# Mutational analysis of a minibinder against a MEKHLA domain-containing protein

The target was a MEKHLA domain-containing protein from Vibrio.

Target sequence: MKNVDLNNPFFIEHGKIIAQNYKSYFGHDLCNTTHEHIIQDLWQAPFAILSHGNQSDPIFNFGNETALKLFEMDFEDLTKLPSKYSAEPMVQEERDHLLQRVSQHGYIDDYCGIRIASTGRRFKLKNAIVFNLVDNNQQYYGQAAILKEWTYL

Starting binder sequence: SQREIYKEIGKLLKGKPEDFYKRVKDKVKSLEEFEKAKKKEIEKIFKENPELKKYQGHIQPIFHLYQMLFIEDLEQ

Predicted complex (target, then binder):
Amino acid sequence: MKNVDLNNPFFIEHGKIIAQNYKSYFGHDLCNTTHEHIIQDLWQAPFAILSHGNQSDPIFNFGNETALKLFEMDFEDLTKLPSKYSAEPMVQEERDHLLQRVSQHGYIDDYCGIRIASTGRRFKLKNAIVFNLVDNNQQYYGQAAILKEWTYL
Amino acid sequence: SQREIYKEIGKLLKGKPEDFYKRVKDKVKSLEEFEKAKKKEIEKIFKENPELKKYQGHIQPIFHLYQMLFIEDLEQ
Repeated sequence: MKNVDLNNPFFIEHGKIIAQNYKSYFGHDLCNTTHEHIIQDLWQAPFAILSHGNQSDPIFNFGNETALKLFEMDFEDLTKLPSKYSAEPMVQEERDHLLQRVSQHGYIDDYCGIRIASTGRRFKLKNAIVFNLVDNNQQYYGQAAILKEWTYL
Repeated sequence: SQREIYKEIGKLLKGKPEDFYKRVKDKVKSLEEFEKAKKKEIEKIFKENPELKKYQGHIQPIFHLYQMLFIEDLEQ
């Protein structure tokens, strides 16, 4: 597994942005650490954390250790992966629900989509959290997902 | 809070993102065309609702979600 440099200024700031947005939506902290070191706690969290940027066709820009194990990828490969290739197309009911929640609230906390690891293994998420990210200038920054439970298919 | 911002946006934006998607998804043939139409629609929304400009970072991802669905459908 290739190592990510958690001391890179991008990742230090990235962790803070994820944590700040999470607290703004949900009213409690994602982790119990200082803002300067939050990326280290996110890396080691027992739940999977993924994010992508604001590109027209988004590419993952972060996945913590749990996410790398779940998707069976190393960090270098994950951060080159368009996010669309990690998911199966949604059925219409799931699409409508996702659109309604994210359009109205900026997040969904009961997402149950199907994801695909690099090996082709399929798993269905249970109550995954997906939320929009803004940066410190209130500009669109990307989207993050928090995956705590899944069922292999 | 982000929740309060989205409530305020929803009052003014209403169903415009979905209406835009329905109008455009079968008329454009590429991501580039979709993006051009999206930018034009967002510019129109801000012209008609200048008070929404401060929330552009929250409004863009709403339209971006529809763009991601267009990409998914285009590649099927």

All structures and binding outcomes described here came from computation, not from experiment.

## L65->Q

The first mutant placed glutamine at L65, a residue in binder helix 4 that rested against target V102. The mutation was predicted to be harmless, and the starting design remained the reference. Q65 contacted target L99 and hydrogen-bonded to its backbone and to S103. Binder Q2, R3 and Y6 lost hydrogen bonds, however, which may have offset the gain.

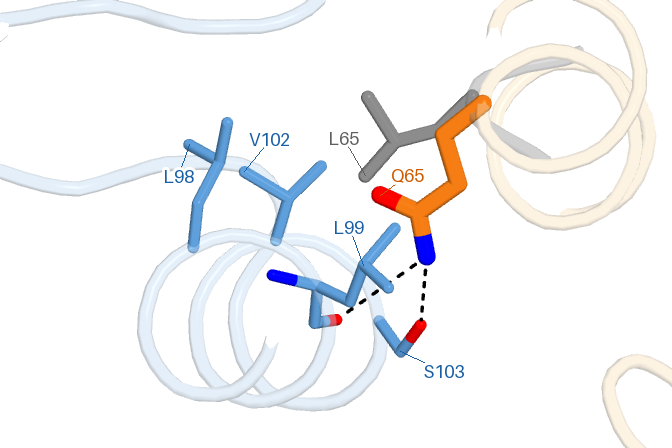
L65->Q beside target L98, L99, V102 and S103, with the old side chain in gray, the new one in orange and target residues in blue. Each close-up shows one of several predicted models, with close polar atoms joined by dashes; the discussion ignores those that don't recur across predictions.

## Y66->M

The adjacent binder residue, Y66, lay against target L99 and was changed to methionine. This mutant was a far poorer predicted binder than the reference. Although M66 reached target L99 and V102, the binder shifted, and its M68 left target P58 while hydrogen bonds to N21 and Q139 disappeared. The rigid ring probably helped to seat the helix.

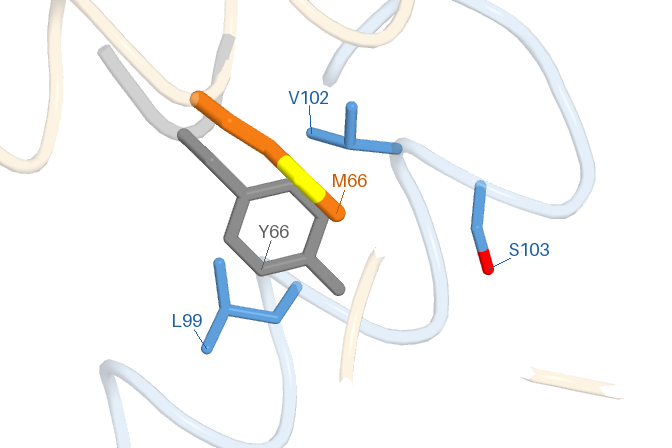
Y66->M near target L99, V102 and S103, with the old binder overlaid on the new pose.

## I62->W

Tryptophan replaced I62, which contacted target S103 from helix 4. The change was computed to be strongly unfavorable. W62 touched target Q104 as well as S103, and hydrogen bonds rearranged elsewhere, including the loss of that between binder Q56 and target Q139. The indole may have been too bulky to fit without disturbing its surroundings.

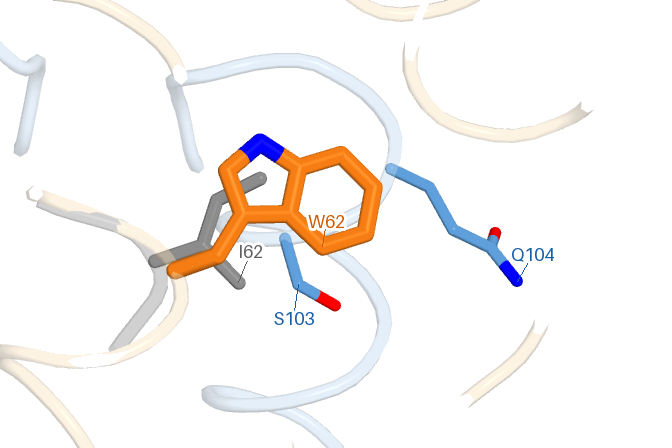
I62->W with target S103 and Q104.

## Y66->E/Q67->D/E75->Q

Three helix 4 residues changed together: Y66, which lay on target L99; Q67, which hydrogen-bonded to the target S56 backbone; and E75, which formed a salt bridge with target K84. The mutant scored far below the reference. The binder moved, E66 and D67 only grazed the target, and Q75 met K84 without a salt bridge. Placing carboxylates near a leucine and the acidic target D57 was plausibly costly, although the individual effects could not be separated.

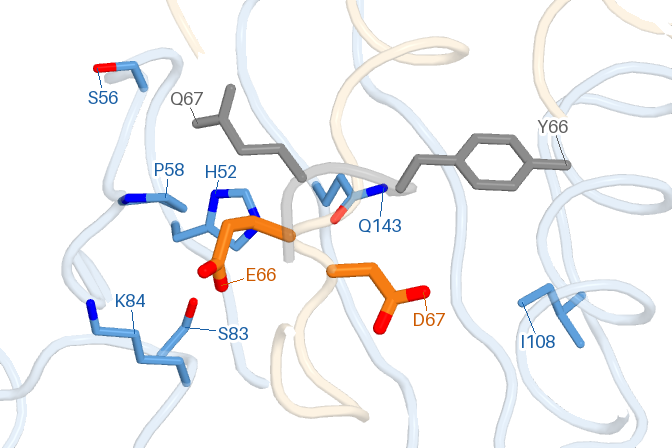
Y66->E/Q67->D with target H52, S56, S83 and Q143, the old binder superposed on the new pose.

## Q2->M

In helix 1, methionine replaced Q2, which contacted target S24 and Y25 and formed hydrogen bonds with N21 and S24. The mutation was predicted to improve binding, and this mutant became the reference. M2 still lay against S24 and Y25 but made neither hydrogen bond, and binder R3 lost its bond to the Y25 backbone. A nonpolar side chain apparently suited the surface around this aromatic residue better than an amide.

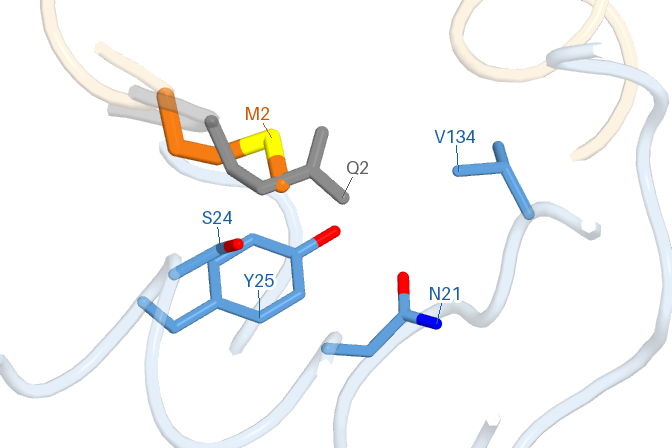
Q2->M with target N21, S24 and Y25.

## Y6->I/Q67->N/E72->L

This mutant altered helix 1 residue Y6, which covered target Q104, H105 and G106, along with Q67 and E72 of helix 4, which hydrogen-bonded to the target backbone at S56 and M90. Predicted binding was severely impaired. The binder could not be placed reliably, so no new contacts could be assigned. Loss of the ring, of either hydrogen bond, or of these together could have been responsible.

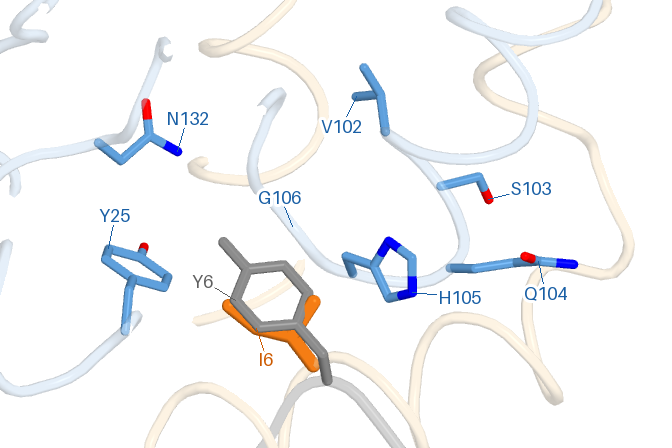
Y6->I with target Y25, Q104, H105 and G106.

## E35->H/P61->R/I62->V

The next mutations replaced E35 in helix 3, a hydrogen-bond partner of target S56, and two helix 4 residues: P61, against target N132 and Y140, and I62, against S103. The combination was predicted to be very harmful. No dependable binding mode emerged. A long, charged arginine might fit badly in the space of a proline, but the other mutations could have mattered as much.

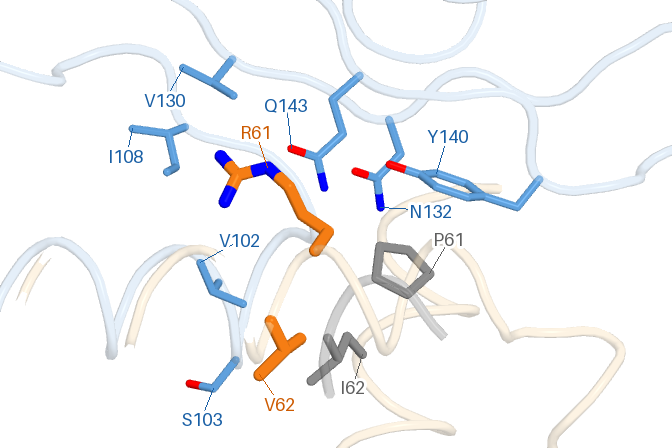
P61->R/I62->V with target S103, N132 and Y140.

## Y6->W

Binder Y6 alone was exchanged for tryptophan at its contact with target Q104, H105 and G106. The result was a much poorer predicted binder. W6 retained those neighbors and added target S103, so the contacts did not explain the decline. The site may have required the particular shape or hydroxyl group of tyrosine.

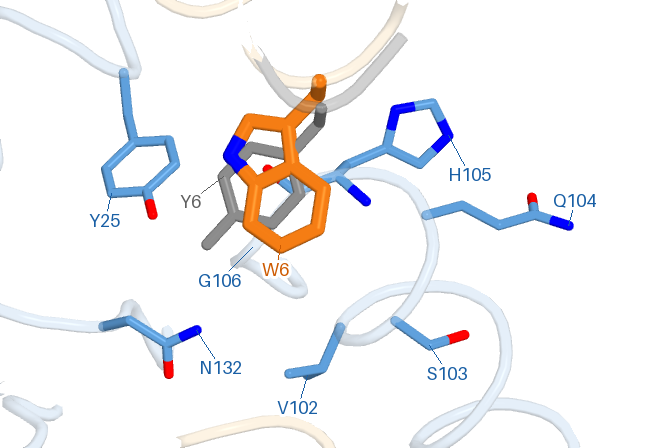
Y6->W alongside target S103, Q104, H105 and G106.

## E75->L

Near the end of helix 4, leucine replaced E75, which paired with target K84 but also lay near the like-charged D57. The mutant scored about level with the reference and was not retained. L75 still contacted K84, and binder E72 gained a salt bridge to target R95. That pairing and relief of the repulsion may have compensated for the lost salt bridge.

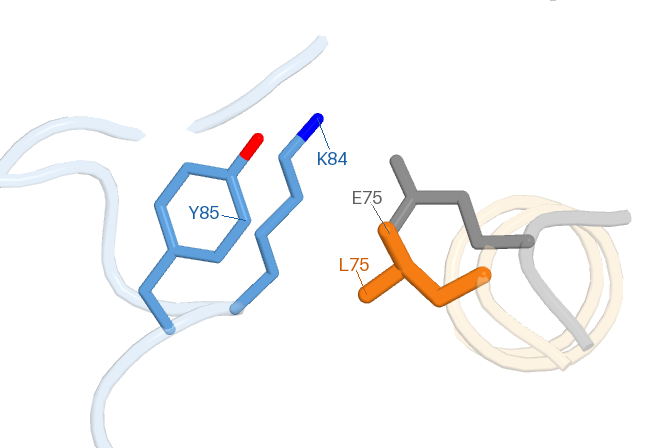
E75->L with target K84 and Y85.

## E35->N

Asparagine was substituted for E35 of helix 3, which touched and hydrogen-bonded to target S56. This single mutation was computed to be highly unfavorable. As with the earlier mutant carrying histidine here, the binder's position became uncertain. The reach or charge of glutamate therefore seemed important for holding the target loop.

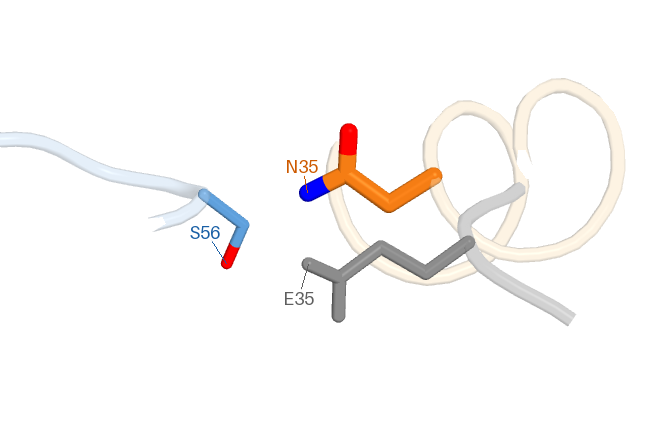
E35->N next to target S56.

## L65->Q in the M2 background

Glutamine was again introduced at binder L65, which in the current reference contacted target L99 and V102. This time the mutant was a better predicted binder, and it became the reference. Q65 preserved both contacts and hydrogen-bonded to target S103, while binder E72 formed a salt bridge with target R95. Glutamine can combine nonpolar contact with a polar tip, which may suit this mixed surface. Its earlier neutrality suggested that the benefit depended on the surrounding sequence.

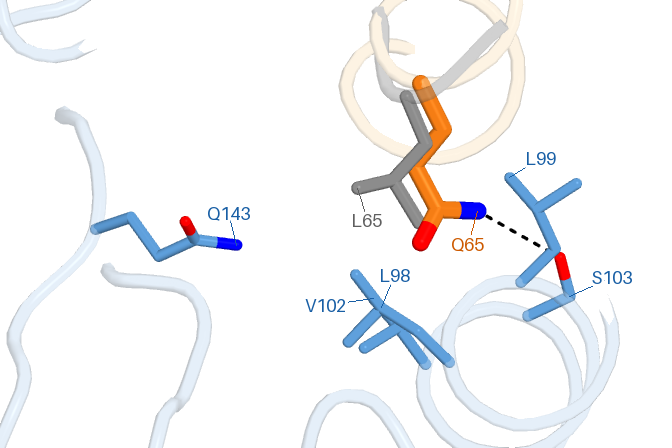
L65->Q with target L98, L99, V102, S103 and Q143.

## I71->L

I71, which lay against target D57 from helix 4, was changed to its isomer leucine. Predicted binding was essentially unchanged, and isoleucine was kept. L71 made the same contact, suggesting that side-chain branching mattered little here.

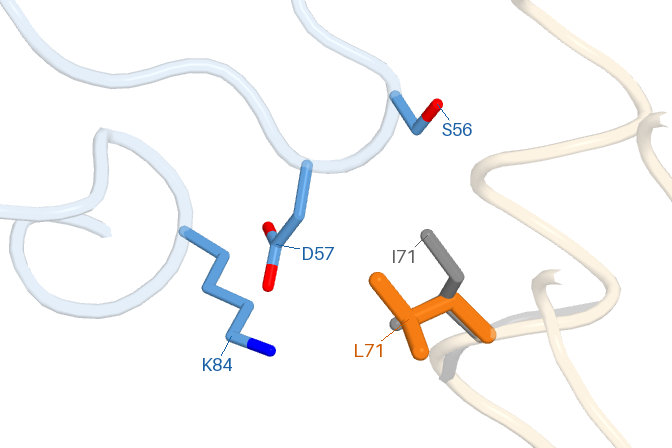
I71->L with target S56, D57 and K84.

## Q56->A

Alanine replaced Q56, a helix 4 residue in contact with target Q139. The truncation was computed to be neutral, leaving the reference in place. A56 had no persistent contact with the target, so the interaction with Q139 appeared dispensable.

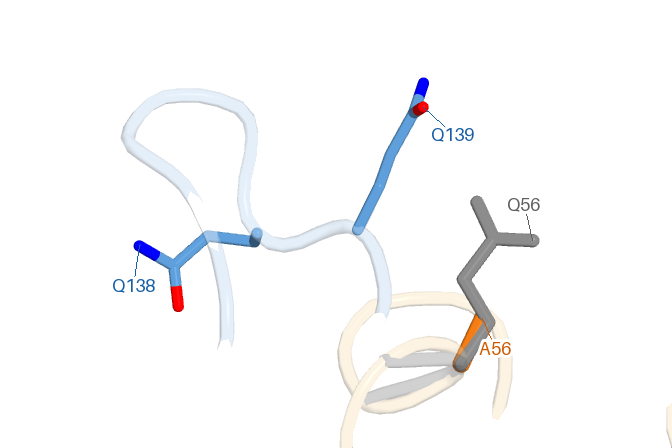
Q56->A near target Q138 and Q139.

## I62->Y

Binder I62, still resting on target S103, was next replaced by tyrosine. The mutation was predicted to impair binding greatly. Y62 continued to touch S103, but binder Q65 lost contact with target V102. Together with the tryptophan mutant, this suggested that the site accommodated large aromatic rings poorly.

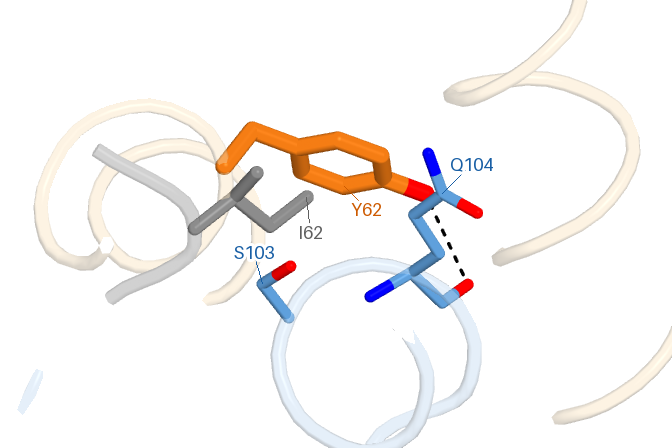
I62->Y with target S103 and Q104.

## Y6->Q/Q67->W/L69->A

Before these mutations, binder Y6 hydrogen-bonded to target Y25 and covered Q104 to G106, binder Q67 bonded to the target S56 backbone, and L69 of helix 4 touched target R95. The triple mutant fell far below the reference in predicted binding. Its modelled orientation was too uncertain to interpret. Disturbing several separate patches at once probably left too little to anchor it.

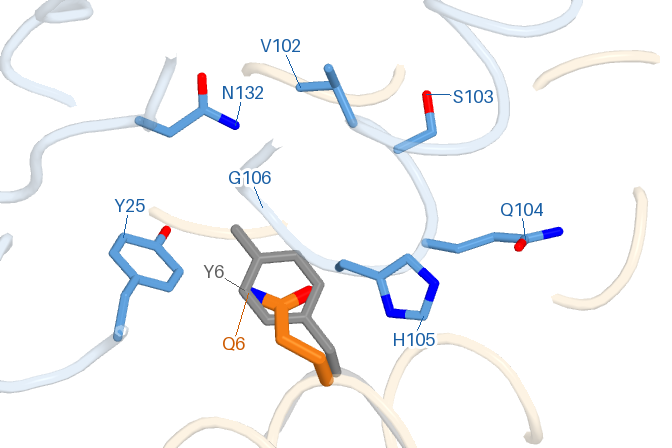
Y6->Q with target Y25, Q104, H105 and G106.

## Y6->Q/L31->Q/Q60->F

The same replacement of Y6 was combined with mutations of helix 3 residue L31, which brushed target S56, and helix 4 residue Q60, which contacted target Y140. This set was computed to be very unfavorable. Q6 retained only target H105, whereas Q31 hydrogen-bonded to S56 and F60 stayed on Y140. Binder Q67 also lost its bond to the S56 backbone. Either the missing tyrosine or the rearrangement around S56 could have accounted for the decline.

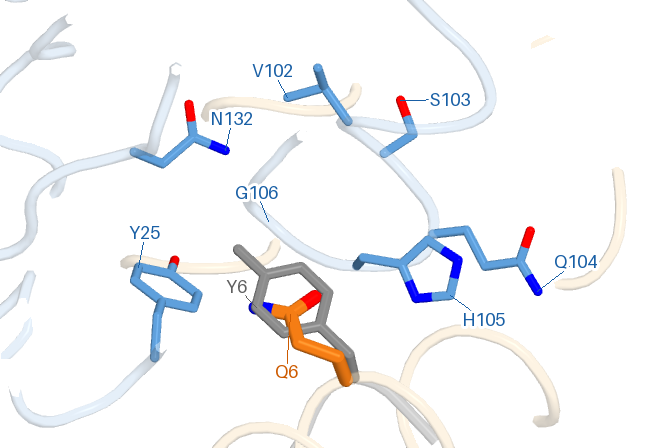
Y6->Q amid target Y25, Q104, H105, G106 and N132.

## Q60->A

Binder Q60 was shortened to alanine where it met target Y140. The mutation was predicted to be harmless but was not carried forward. A60 made only marginal contact with Y140, implying that the glutamine had contributed little.

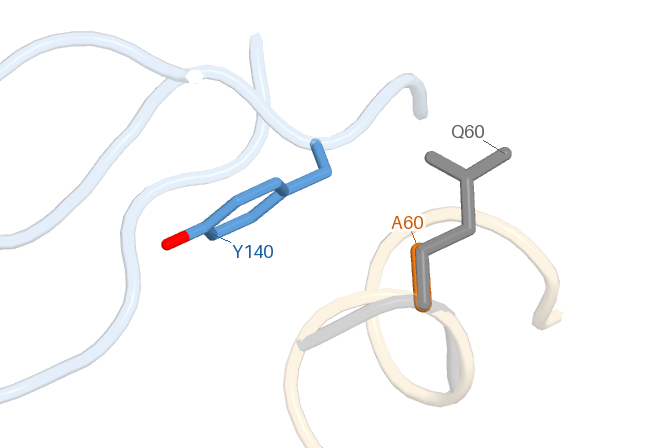
Q60->A beside target Y140.

## Q56->K/H58->Q/L69->F

Along helix 4, this mutant changed Q56, H58 and L69, which contacted target Q139, V134 and R95, respectively. The combination was predicted to be helpful and became the reference. K56 and Q58 only skimmed the target, whereas F69 lay among target M90, R95, L98 and L99. Binder H64 also gained contact with target Y140, and binder Q65 exchanged target V102 for L98. Better filling of a largely nonpolar patch by the phenyl ring was a plausible explanation, but L69->F was never tested alone.

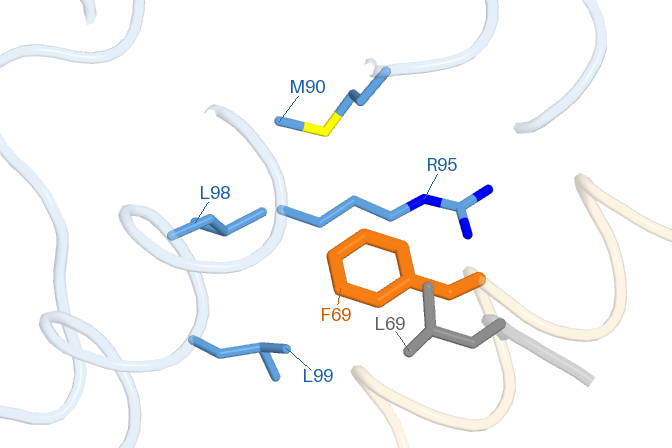
L69->F with target M90, R95, L98 and L99.

## K56->R

Arginine replaced binder K56, which made glancing contact with target Q139. The mutant scored on a par with the reference and was not adopted. R56 remained similarly peripheral, and binder F69 lost contact with target M90. As with alanine, the side chain at position 56 seemed to matter little.

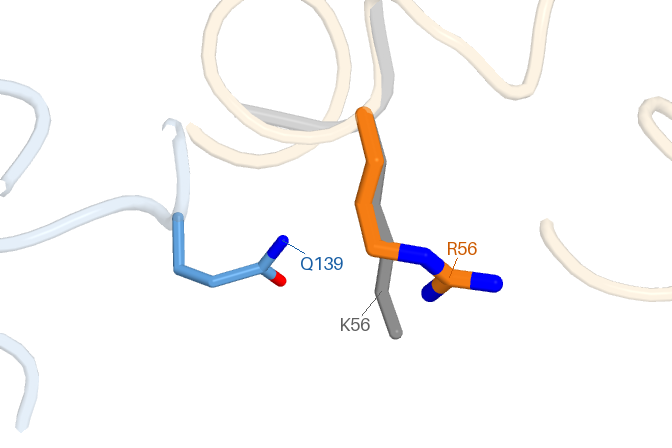
K56->R near target Q139.

## The final design and what the predictions favored

The best design carried Q2->M/Q56->K/H58->Q/L65->Q/L69->F. It was a far better predicted binder than the starting design, and its interface was modelled with confidence.

Final binder sequence: SMREIYKEIGKLLKGKPEDFYKRVKDKVKSLEEFEKAKKKEIEKIFKENPELKKYKGQIQPIFHQYQMFFIEDLEQ

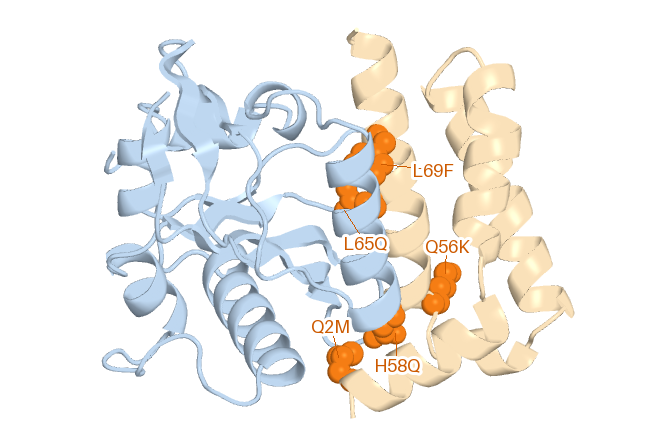
The final complex, with the target in pale blue, the binder in pale orange and side chains that differ from the start as orange spheres.

Helix 4 carried most of the modelled interface. Against the target helix spanning R95 to S103, the predictions favored a binder with isoleucine at 62, glutamine at 65, tyrosine at 66 and, within a combined mutant, phenylalanine at 69. In the final model, Q65 lay on target L98 and L99 and hydrogen-bonded to Q143. Binder H64, Q67 and M68 engaged the target loop from Q55 to P58, while the acidic binder residues E72, D73 and E75 paired with target R95 or K84. Outside helix 4, the preferred residues were a nonpolar methionine at 2, tyrosine at 6 and a glutamate at 35 able to reach target S56.

Binder positions 56, 60, 71 and 75 tolerated the single substitutions tried. The predictions argued against large aromatics at 62, shortening E35 to asparagine, and replacing either Y6 or Y66, even with a residue that touched more of the target.